Student: The target is methionyl-tRNA formyltransferase from Tissierellia, and the site is a patch of strands and loops edged by helices.

Target sequence: MINIVFMGTPEFSVASLEKLAKNENIKVSLVITQEDKKRGRNKVIPTPVKAKALELGIESYEPIKVNSKESLDKIDSINPDFIVVIAYGQIIGSHLLEKYENRIINIHSSLLPKYRGAAPMQEALLNDDKITGVCSMLIEKSMDTGDVLDCVTMPINDRTTIEDIHDNLSVLASDLILNTILNYDQVFANRTKQDDSKASYSKKITKEMGHLDMTLDARTIDLKVRAFKNWPSTFIYIDENPVKIHKISIIDKYNNIEPGKIFKVDDTGIYVNANDKCIVIEEIQFPNKKKMTVSDYIKGNTIEAGTLLK

Starting minibinder, 70 residues: DDDDDNDREYDRAYDRLEKIEFIVQRILYIILKKNGVSPQEAFKILEEVHEIFEILRDLLHDFFRRRRRR

Predicted starting complex, target first:
């Protein structure tokens, strides 16, 4: 019976918790997650991981600081064989790193050493990668630099969005972490030290990154629409309204109208040139309105050809 | 209408091709790792295999585009 402490917070981590908890050879003795979110005066929403732990009948614990003496004593009283960390959100300090050396396993949503840091899934899409994946790795003092235990890949095609990557990688991660734990001796023996000279980093995503620039190449704009679909969404100004752009397609350029100037609007969408090709905007969302197709929007509203998208 | 049915059929075929690519990548990665190929070299090989699937996606697109409005 393999005894683990599971640390995770968002929806991404839920399938992995469930997969580990339902295996007959694994006992999840404690789930550590971030504090509940408050919604309004009297509403508290548990983290997705806490909600799953409650469903599974597993004790949850939500320390303000995971490295506090109280938290460390609780973990040490369990004395787990492994600590599994998947998108938890707090730094693991020296006590845990030293006491559980080679037994703290993290899941990172990139093909390491690429895209260490905060937004690996988005970065893979933004860089027009053809594959991405998820790796199990040992936690070290430096972020995302520990030895890689195993990886699972997925393809990225022209339709792939951040939602597709998130959903597929969360499922793949659940299989990966289970296999890593159950076959640890073999996986550890075959581990790979990361080559720091090939490392790259993902930066924290900001709202301004979603502001589309129509002077970019159409493919760059498309990659941004797909990468930022969840947050911050991509947007552009139409008559001073920040309009979210949810779906586009690309066709060959067939006129010399300046980038960003709307030249046609029909049931297919809003036609506008990027630097190199024509973009057809297909799904939009005006402030305080629902997401809708351009086809539906223009049944009751007008978008004027000649308008410059900013 | 017939164009709507064609588009749905294309989407289903596209999804099946994506599932096949996932399976091929999984199997190939396991084989490469078992034969001592480094992760970085394995990823390069998977990218080359991805190009095969890009060709297949182009063929699929062309097939269903030719059927539109026949």
């Amino acid at each position: 019976m393999i005894n683990i402490v599971f640390m995770g917070t968002p929806e991404f981590s839920v399938a992995s918790l469930e997969k580990l908890a339902k295996n007959e050879n694994i006992k999840v003795s404690l789930v550590i997650t971030q504090e509940d979110k408050k919604r309004g005066r009297n509403k508290v929403i548990p983290t997705p991981v806490k909600a799953k732990a409650l469903e599974l009948g597993i004790e949850s614990y939500e320390p303000i600081k995971v490295n506090s003496k109280e938290s460390l004593d609780k973990i040490d009283s369990i004395n787990p064989d492994f600590i599994v960390v998947i998108a938890y959100g707090q730094i693991i300090g020296s006590h845990l790193l030293e006491k559980y050396e080679n037994r703290i396993i993290n899941i990172h949503s990139s093909l390491l050493p690429k895209y260490r840091g905060a937004a690996p899934m988005q970065e893979a899409l933004l860089n027009d990668d053809k594959i991405t994946g998820v790796c199990s790795m040992l936690i070290e003092k430096s972020m995302d630099t520990g030895d890689v235990l195993d990886c699972v890949t997925m393809p990225i095609n022209d339709r792939t969005t951040i939602e597709d990557i998130h959903d597929n990688l969360s499922v793949l991660a659940s299989d990966l972490i289970l296999n890593t734990i159950l076959n640890y001796d073999q996986v550890f023996a075959n581990r790979t030290k990361q080559d720091d000279s090939k490392a790259s980093y993902s930066k924290k995503i900001t709202k301004e990154m979603g502001h589309l620039d129509m002077t970019l190449d159409a493919r760059t704009i498309d990659l941004k629409v797909r990468a930022f679909k969840n947050w911050p969404s991509t947007f552009i100004y139409i008559d001073e309204n920040p309009v979210k752009i949810h779906k586009i397609s690309i066709i060959d350029k067939y006129n010399n109208i300046e980038p960003g100037k709307i030249f046609k609007v029909d049931d297919t969408g809003i036609y506008v040139n990027a630097n190199d090709k024509c973009i057809v905007i297909e799904e939009i969302q005006f402030p305080n309105k629902k997401k809708m197709t351009v086809s539906d929007y223009i049944k009751g509203n007008t978008i004027e050809a000649g308008t410059l998208l900013k | 209408d017939d164009d709507d049915d064609n588009d749905r059929e294309y989407d289903r075929a596209y999804d099946r091709l994506e599932k096949i690519e996932f399976i091929v990548q999984r199997i190939l990665y396991i084989i490469l790792k078992k034969n001592g190929v480094s992760p970085q070299e394995a990823f390069k090989i998977l990218e080359e295999v991805h190009e095969i699937f890009e060709i297949l996606r182009d063929l699929l697109h062309d097939f269903f585009r030719r059927r539109r409005r026949r």

Tutor: The binder meets that patch with two helices. All structures and binding effects here are computed, not measured, and may be mistaken. Each design mutates the template, the best binder so far.

Student: In the binder's first helix, Tyr14 hydrogen-bonds to target Asn157 and rests against it and Arg159, while Phe22 lies on target Met154, Pro155 and Asn168. Is Tyr14 to Lys with Phe22 to His harmful or helpful?

Tutor: Neither, apparently, in the prediction, so the template stays. The binder shifts, Lys14 has no steady partner and His22 only grazes the target. New contacts, including a salt bridge from binder Arg26 to target Asp150, may compensate.

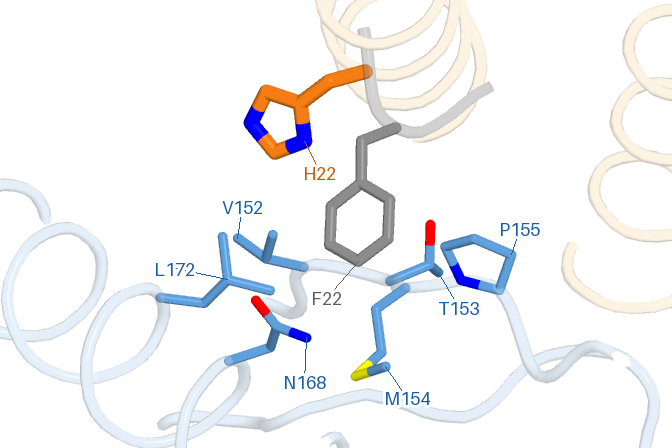
Phe22 to His near target Met154, Pro155 and Asn168, with the old side chain gray, the new one orange and target residues blue. Each close-up shows one of several predicted models, with close polar atoms joined by dashes; a bond that most other predictions lack is treated as absent in the text.

Student: Binder Tyr29 touches target Cys151. What is the predicted consequence of Tyr29 to Lys with Tyr14 to Asn?

Tutor: Decline. It is large, and no reliable pose emerges. Losing both aromatic rings may remove too much packing.

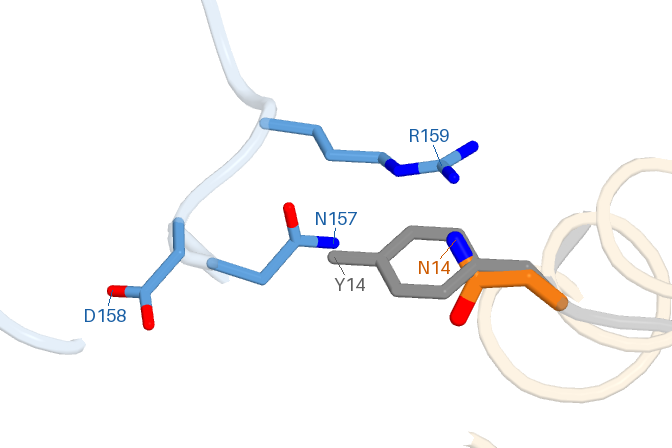
Tyr14 to Asn, overlaid on the template's pose beside target Asn157 and Arg159.

Student: In the second helix, Gln40 hydrogen-bonds to the backbone of target Leu112. What happens to binding with Gln40 to Glu and Tyr14 to Trp?

Tutor: It is predicted to go up, and this becomes the template. Glu40 forms a salt bridge with target Lys198, and Trp14 covers target Asn157 and Arg159. The charge pair, the broader ring or both could be responsible.

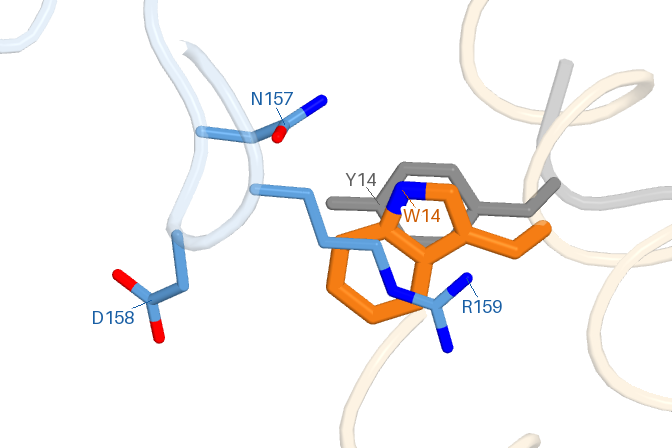
Tyr14 to Trp beside target Asn157, Asp158 and Arg159.

Student: Binder Glu47 leans on target Ile131. Is Glu47 to Phe with Trp14 to Ser expected to increase affinity?

Tutor: No; a large decrease is expected. Phe47 meets target Lys130 and Ile131, but Ser14 holds nothing, and the shifted binder loses other links to target Asn157 and Arg159. Releasing that loop may contribute, although the Lys14 design tolerates something similar.

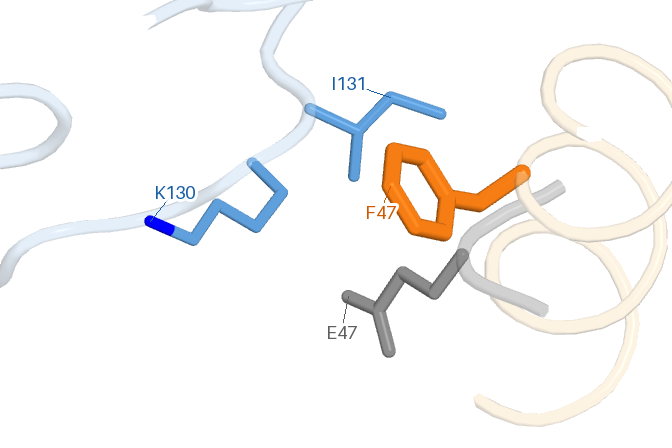
Glu47 to Phe beside target Lys130 and Ile131.

Student: Binder Glu18 hydrogen-bonds to target Asn157, and Glu21 touches target Pro155. Could you tell me whether mutating both to Leu improves affinity?

Tutor: No, predicted affinity drops sharply. The pose moves, neither leucine finds a lasting partner, and binder Trp14 leaves the loop. Leucine cannot replace the hydrogen bond, which may be part of the cost.

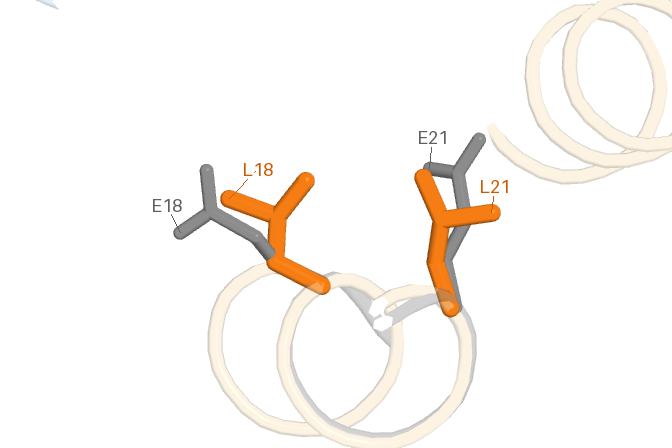
Glu18 to Leu and Glu21 to Leu, with the template overlaid on the new pose and no target residue near enough to draw.

Student: Binder Phe43 sits against target Leu111, Ile131, Cys151 and Thr153. Is Phe43 to Gln, with Trp14 back to Tyr, harmful or helpful?

Tutor: Very harmful, by the prediction. Tyr14 recovers its original contacts, but Gln43 keeps only target Leu111. A polar amide probably suits this largely hydrophobic patch poorly, though the reversion may also matter.

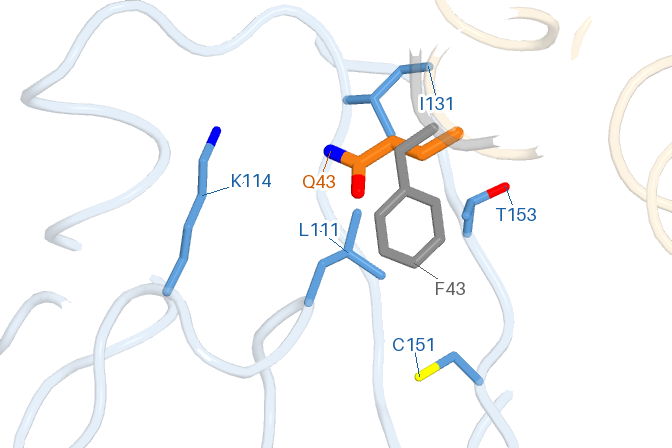
Phe43 to Gln among target Leu111, Ile131, Cys151 and Thr153.

Student: Binder Arg26 just brushes target Leu172 and Asp175. What is predicted for Arg26 to Gln with Glu40 back to Gln?

Tutor: Decline. Gln26 and Gln40 hydrogen-bond to the target backbone at Thr153 and Leu112 respectively, but these bonds may not repay the lost salt bridge to target Lys198.

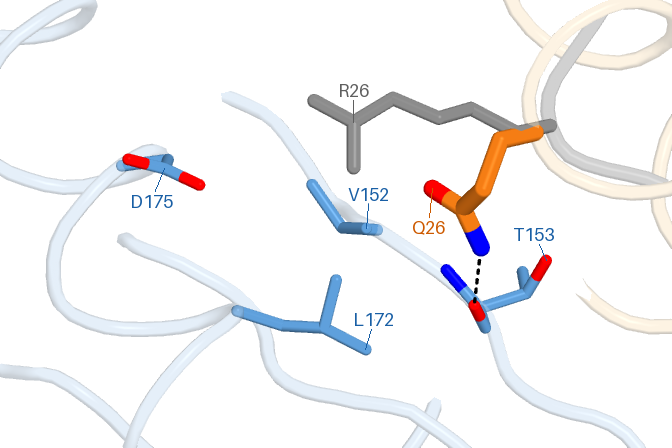
Arg26 to Gln near target Thr153, Leu172 and Asp175.

Student: Binder Asp11 and Lys33 form salt bridges with target Arg159 and Asp150 respectively. What happens with Asp11 to Asn and Lys33 to Arg?

Tutor: Modelled binding goes up, and both mutations join the template. Asn11 hydrogen-bonds to target Arg159, and Arg33 to the backbone of target Asn190. Both salt bridges disappear, so the contacts don't readily explain the gain.

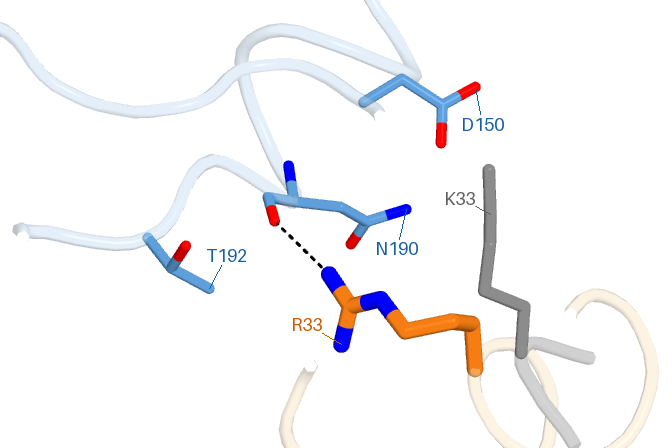
Lys33 to Arg near target Asp150, Asn190 and Thr192.

Student: Binder Gln25 hydrogen-bonds to target Thr153 and the Met154 backbone, and touches Pro155. Is Gln25 to Phe with Phe43 to Gln expected to increase affinity?

Tutor: No; a decrease is expected. Phe25 settles on target Ile131, Met154 and Pro155, while Gln43 reaches target Leu111 and Ile131 but not Cys151 or Thr153. Losing the old ring probably outweighs adding the new one.

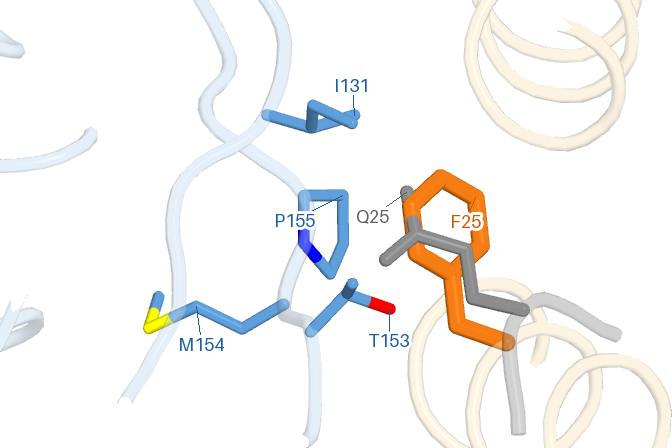
Gln25 to Phe beside target Ile131, Thr153, Met154 and Pro155.

Student: Binder His50 lies against target Lys130 and hydrogen-bonds to its backbone. Could you tell me whether His50 to Trp, with Trp14 to Asp, Glu21 to Trp and Phe43 to Tyr, improves affinity?

Tutor: No, computed affinity drops steeply. In a shifted pose, Trp50 meets target Ile131, Met154 and Pro155, and Tyr43 keeps target Leu111 and Cys151, but binder Asp14 and Trp21 lose touch. Bulky replacements may dislodge that stretch of the first helix, though no single mutation can be blamed.

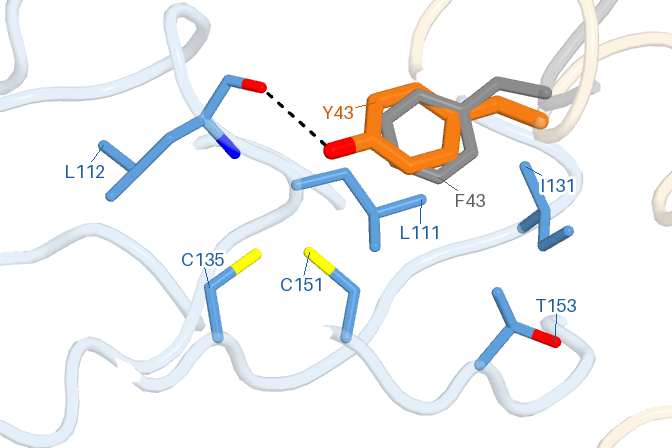
Phe43 to Tyr near target Leu111, Leu112 and Cys151.

Student: Binder Arg57 rests on target Asn157. Is Arg57 to Ile, with Arg33 to Leu, Phe43 to Asn and Glu47 to Asp, harmful or helpful?

Tutor: Very harmful, apparently: the prediction finds no dependable placement. Removing the ring while shortening other contacting side chains plausibly leaves too little grip.

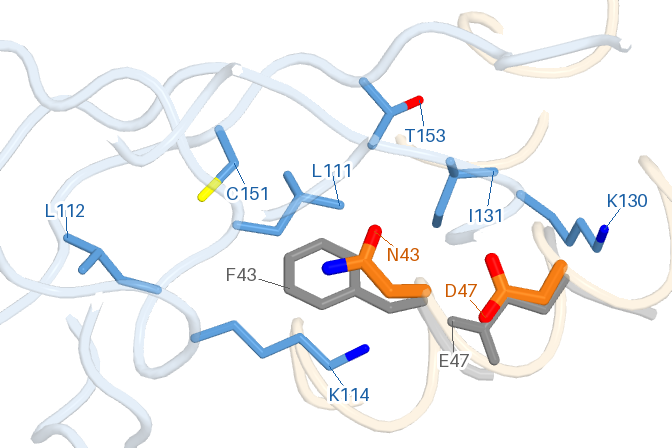
Phe43 to Asn and Glu47 to Asp, overlaid on the template's pose near target Leu111, Ile131 and Cys151.

Student: In this template, Arg26 only skims target Val152. Give me a verdict on the predicted effect of Arg26 to Leu with Phe43 to Gln.

Tutor: Decline. It is large, and the pose is too uncertain to read contacts from. Losing Phe43 is again a suspect, although Leu26 may add to the damage.

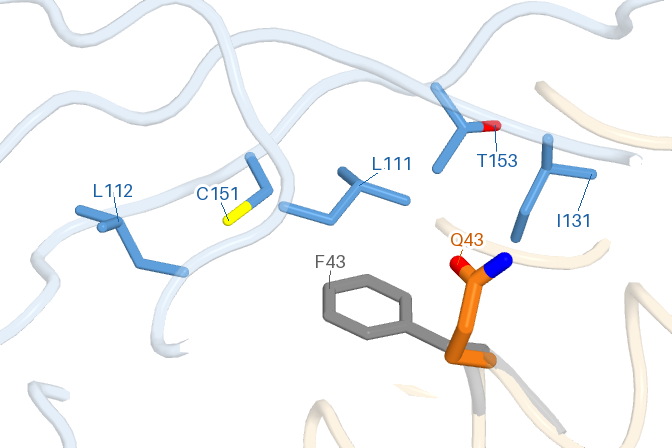
Phe43 to Gln, overlaid on the template's pose near target Leu111, Cys151 and Thr153.

Student: Binder Tyr29 still touches target Cys151, Pro39 touches target Thr192, and binder Glu51 has no steady partner. What happens with Gln25 to Phe, Tyr29 to Glu, Pro39 to Leu and Glu51 to Asp?

Tutor: Binding is expected to go up, making this the template. Phe25 covers target Ile131, Thr153, Met154 and Pro155, and Glu29 hydrogen-bonds to target Thr153. Leu39 nestles against target Val148 and Cys151, while Asp51 forms a salt bridge with target Lys130. Added hydrophobic packing and polar pairing probably help, but the credit cannot be divided.

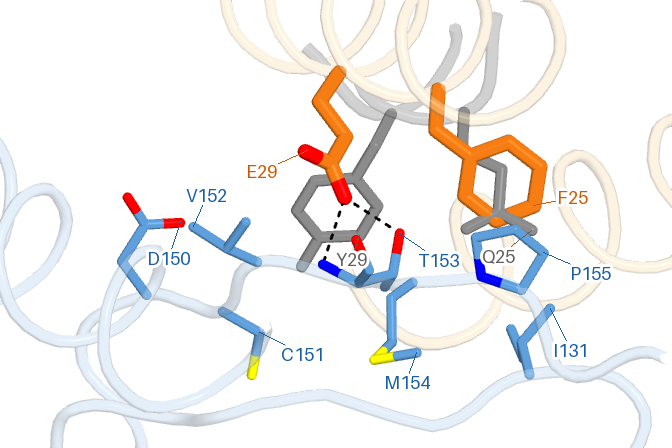
Gln25 to Phe and Tyr29 to Glu near target Ile131 and the stretch from Asp150 to Pro155.

Student: Binder Asn11 and Arg57 still contact target Arg159 and Asn157 respectively. Is Asn11 to Gly with Arg57 to Ser expected to increase affinity?

Tutor: No; a decrease is expected. Neither replacement keeps hold of the loop, presumably for lack of reach, and glycine may also loosen the helix.

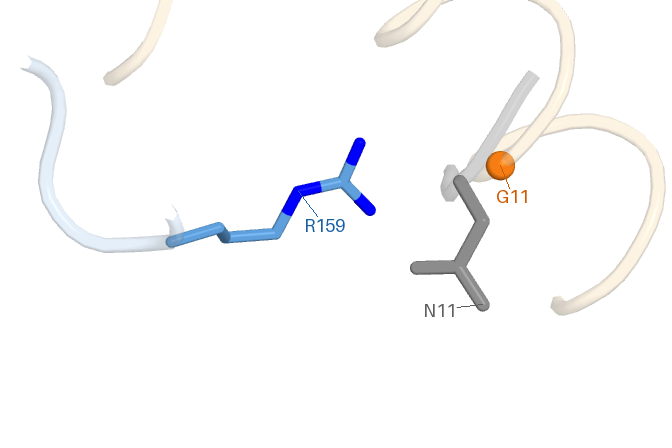
Asn11 to Gly beside target Arg159.

Student: Which design is best overall?

Tutor: The current template, predicted to bind far better than the start, with a confidently modelled interface. It carries Asp11 to Asn, Tyr14 to Trp, Gln25 to Phe, Tyr29 to Glu, Lys33 to Arg, Pro39 to Leu, Gln40 to Glu and Glu51 to Asp.

Its sequence: DDDDDNDREYNRAWDRLEKIEFIVFRILEIILRKNGVSLEEAFKILEEVHDIFEILRDLLHDFFRRRRRR

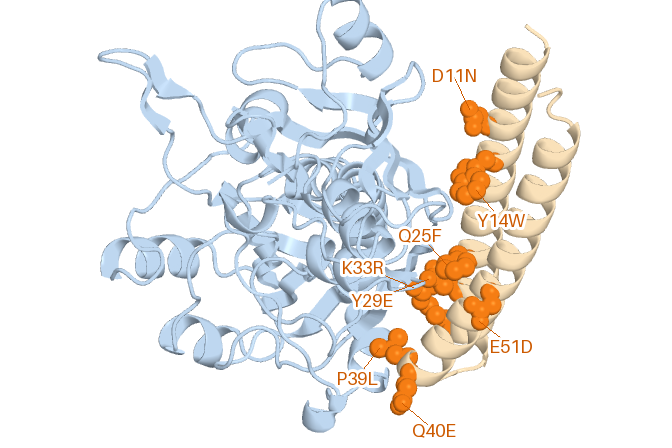
The final complex, with the target pale blue, the binder pale orange and side chains that differ from the start as orange spheres.

Student: So what does this target want from a binder?

Tutor: Mutations come in groups here, so individual roles are inferences. The predictions favor a hydrophobic center, with binder Phe43 on target Leu111, Cys151 and Thr153, binder Phe22 and Phe25 over target Met154 and Pro155, and binder Leu39 by target Val148.

Around it, they favor acidic side chains at binder positions 40 and 51, facing target Lys198 and Lys130, and a hydrogen-bond acceptor at 29 for target Thr153. The target's Asn157 and Arg159 suit a broad ring at binder position 14, supported by polar side chains with enough reach at 11, 18 and 57.

They disfavor trading the binder's Glu18 and Glu21 for leucines, shrinking Asn11 and Arg57 together and, most consistently, replacing Phe43: every design that does so is predicted to bind worse.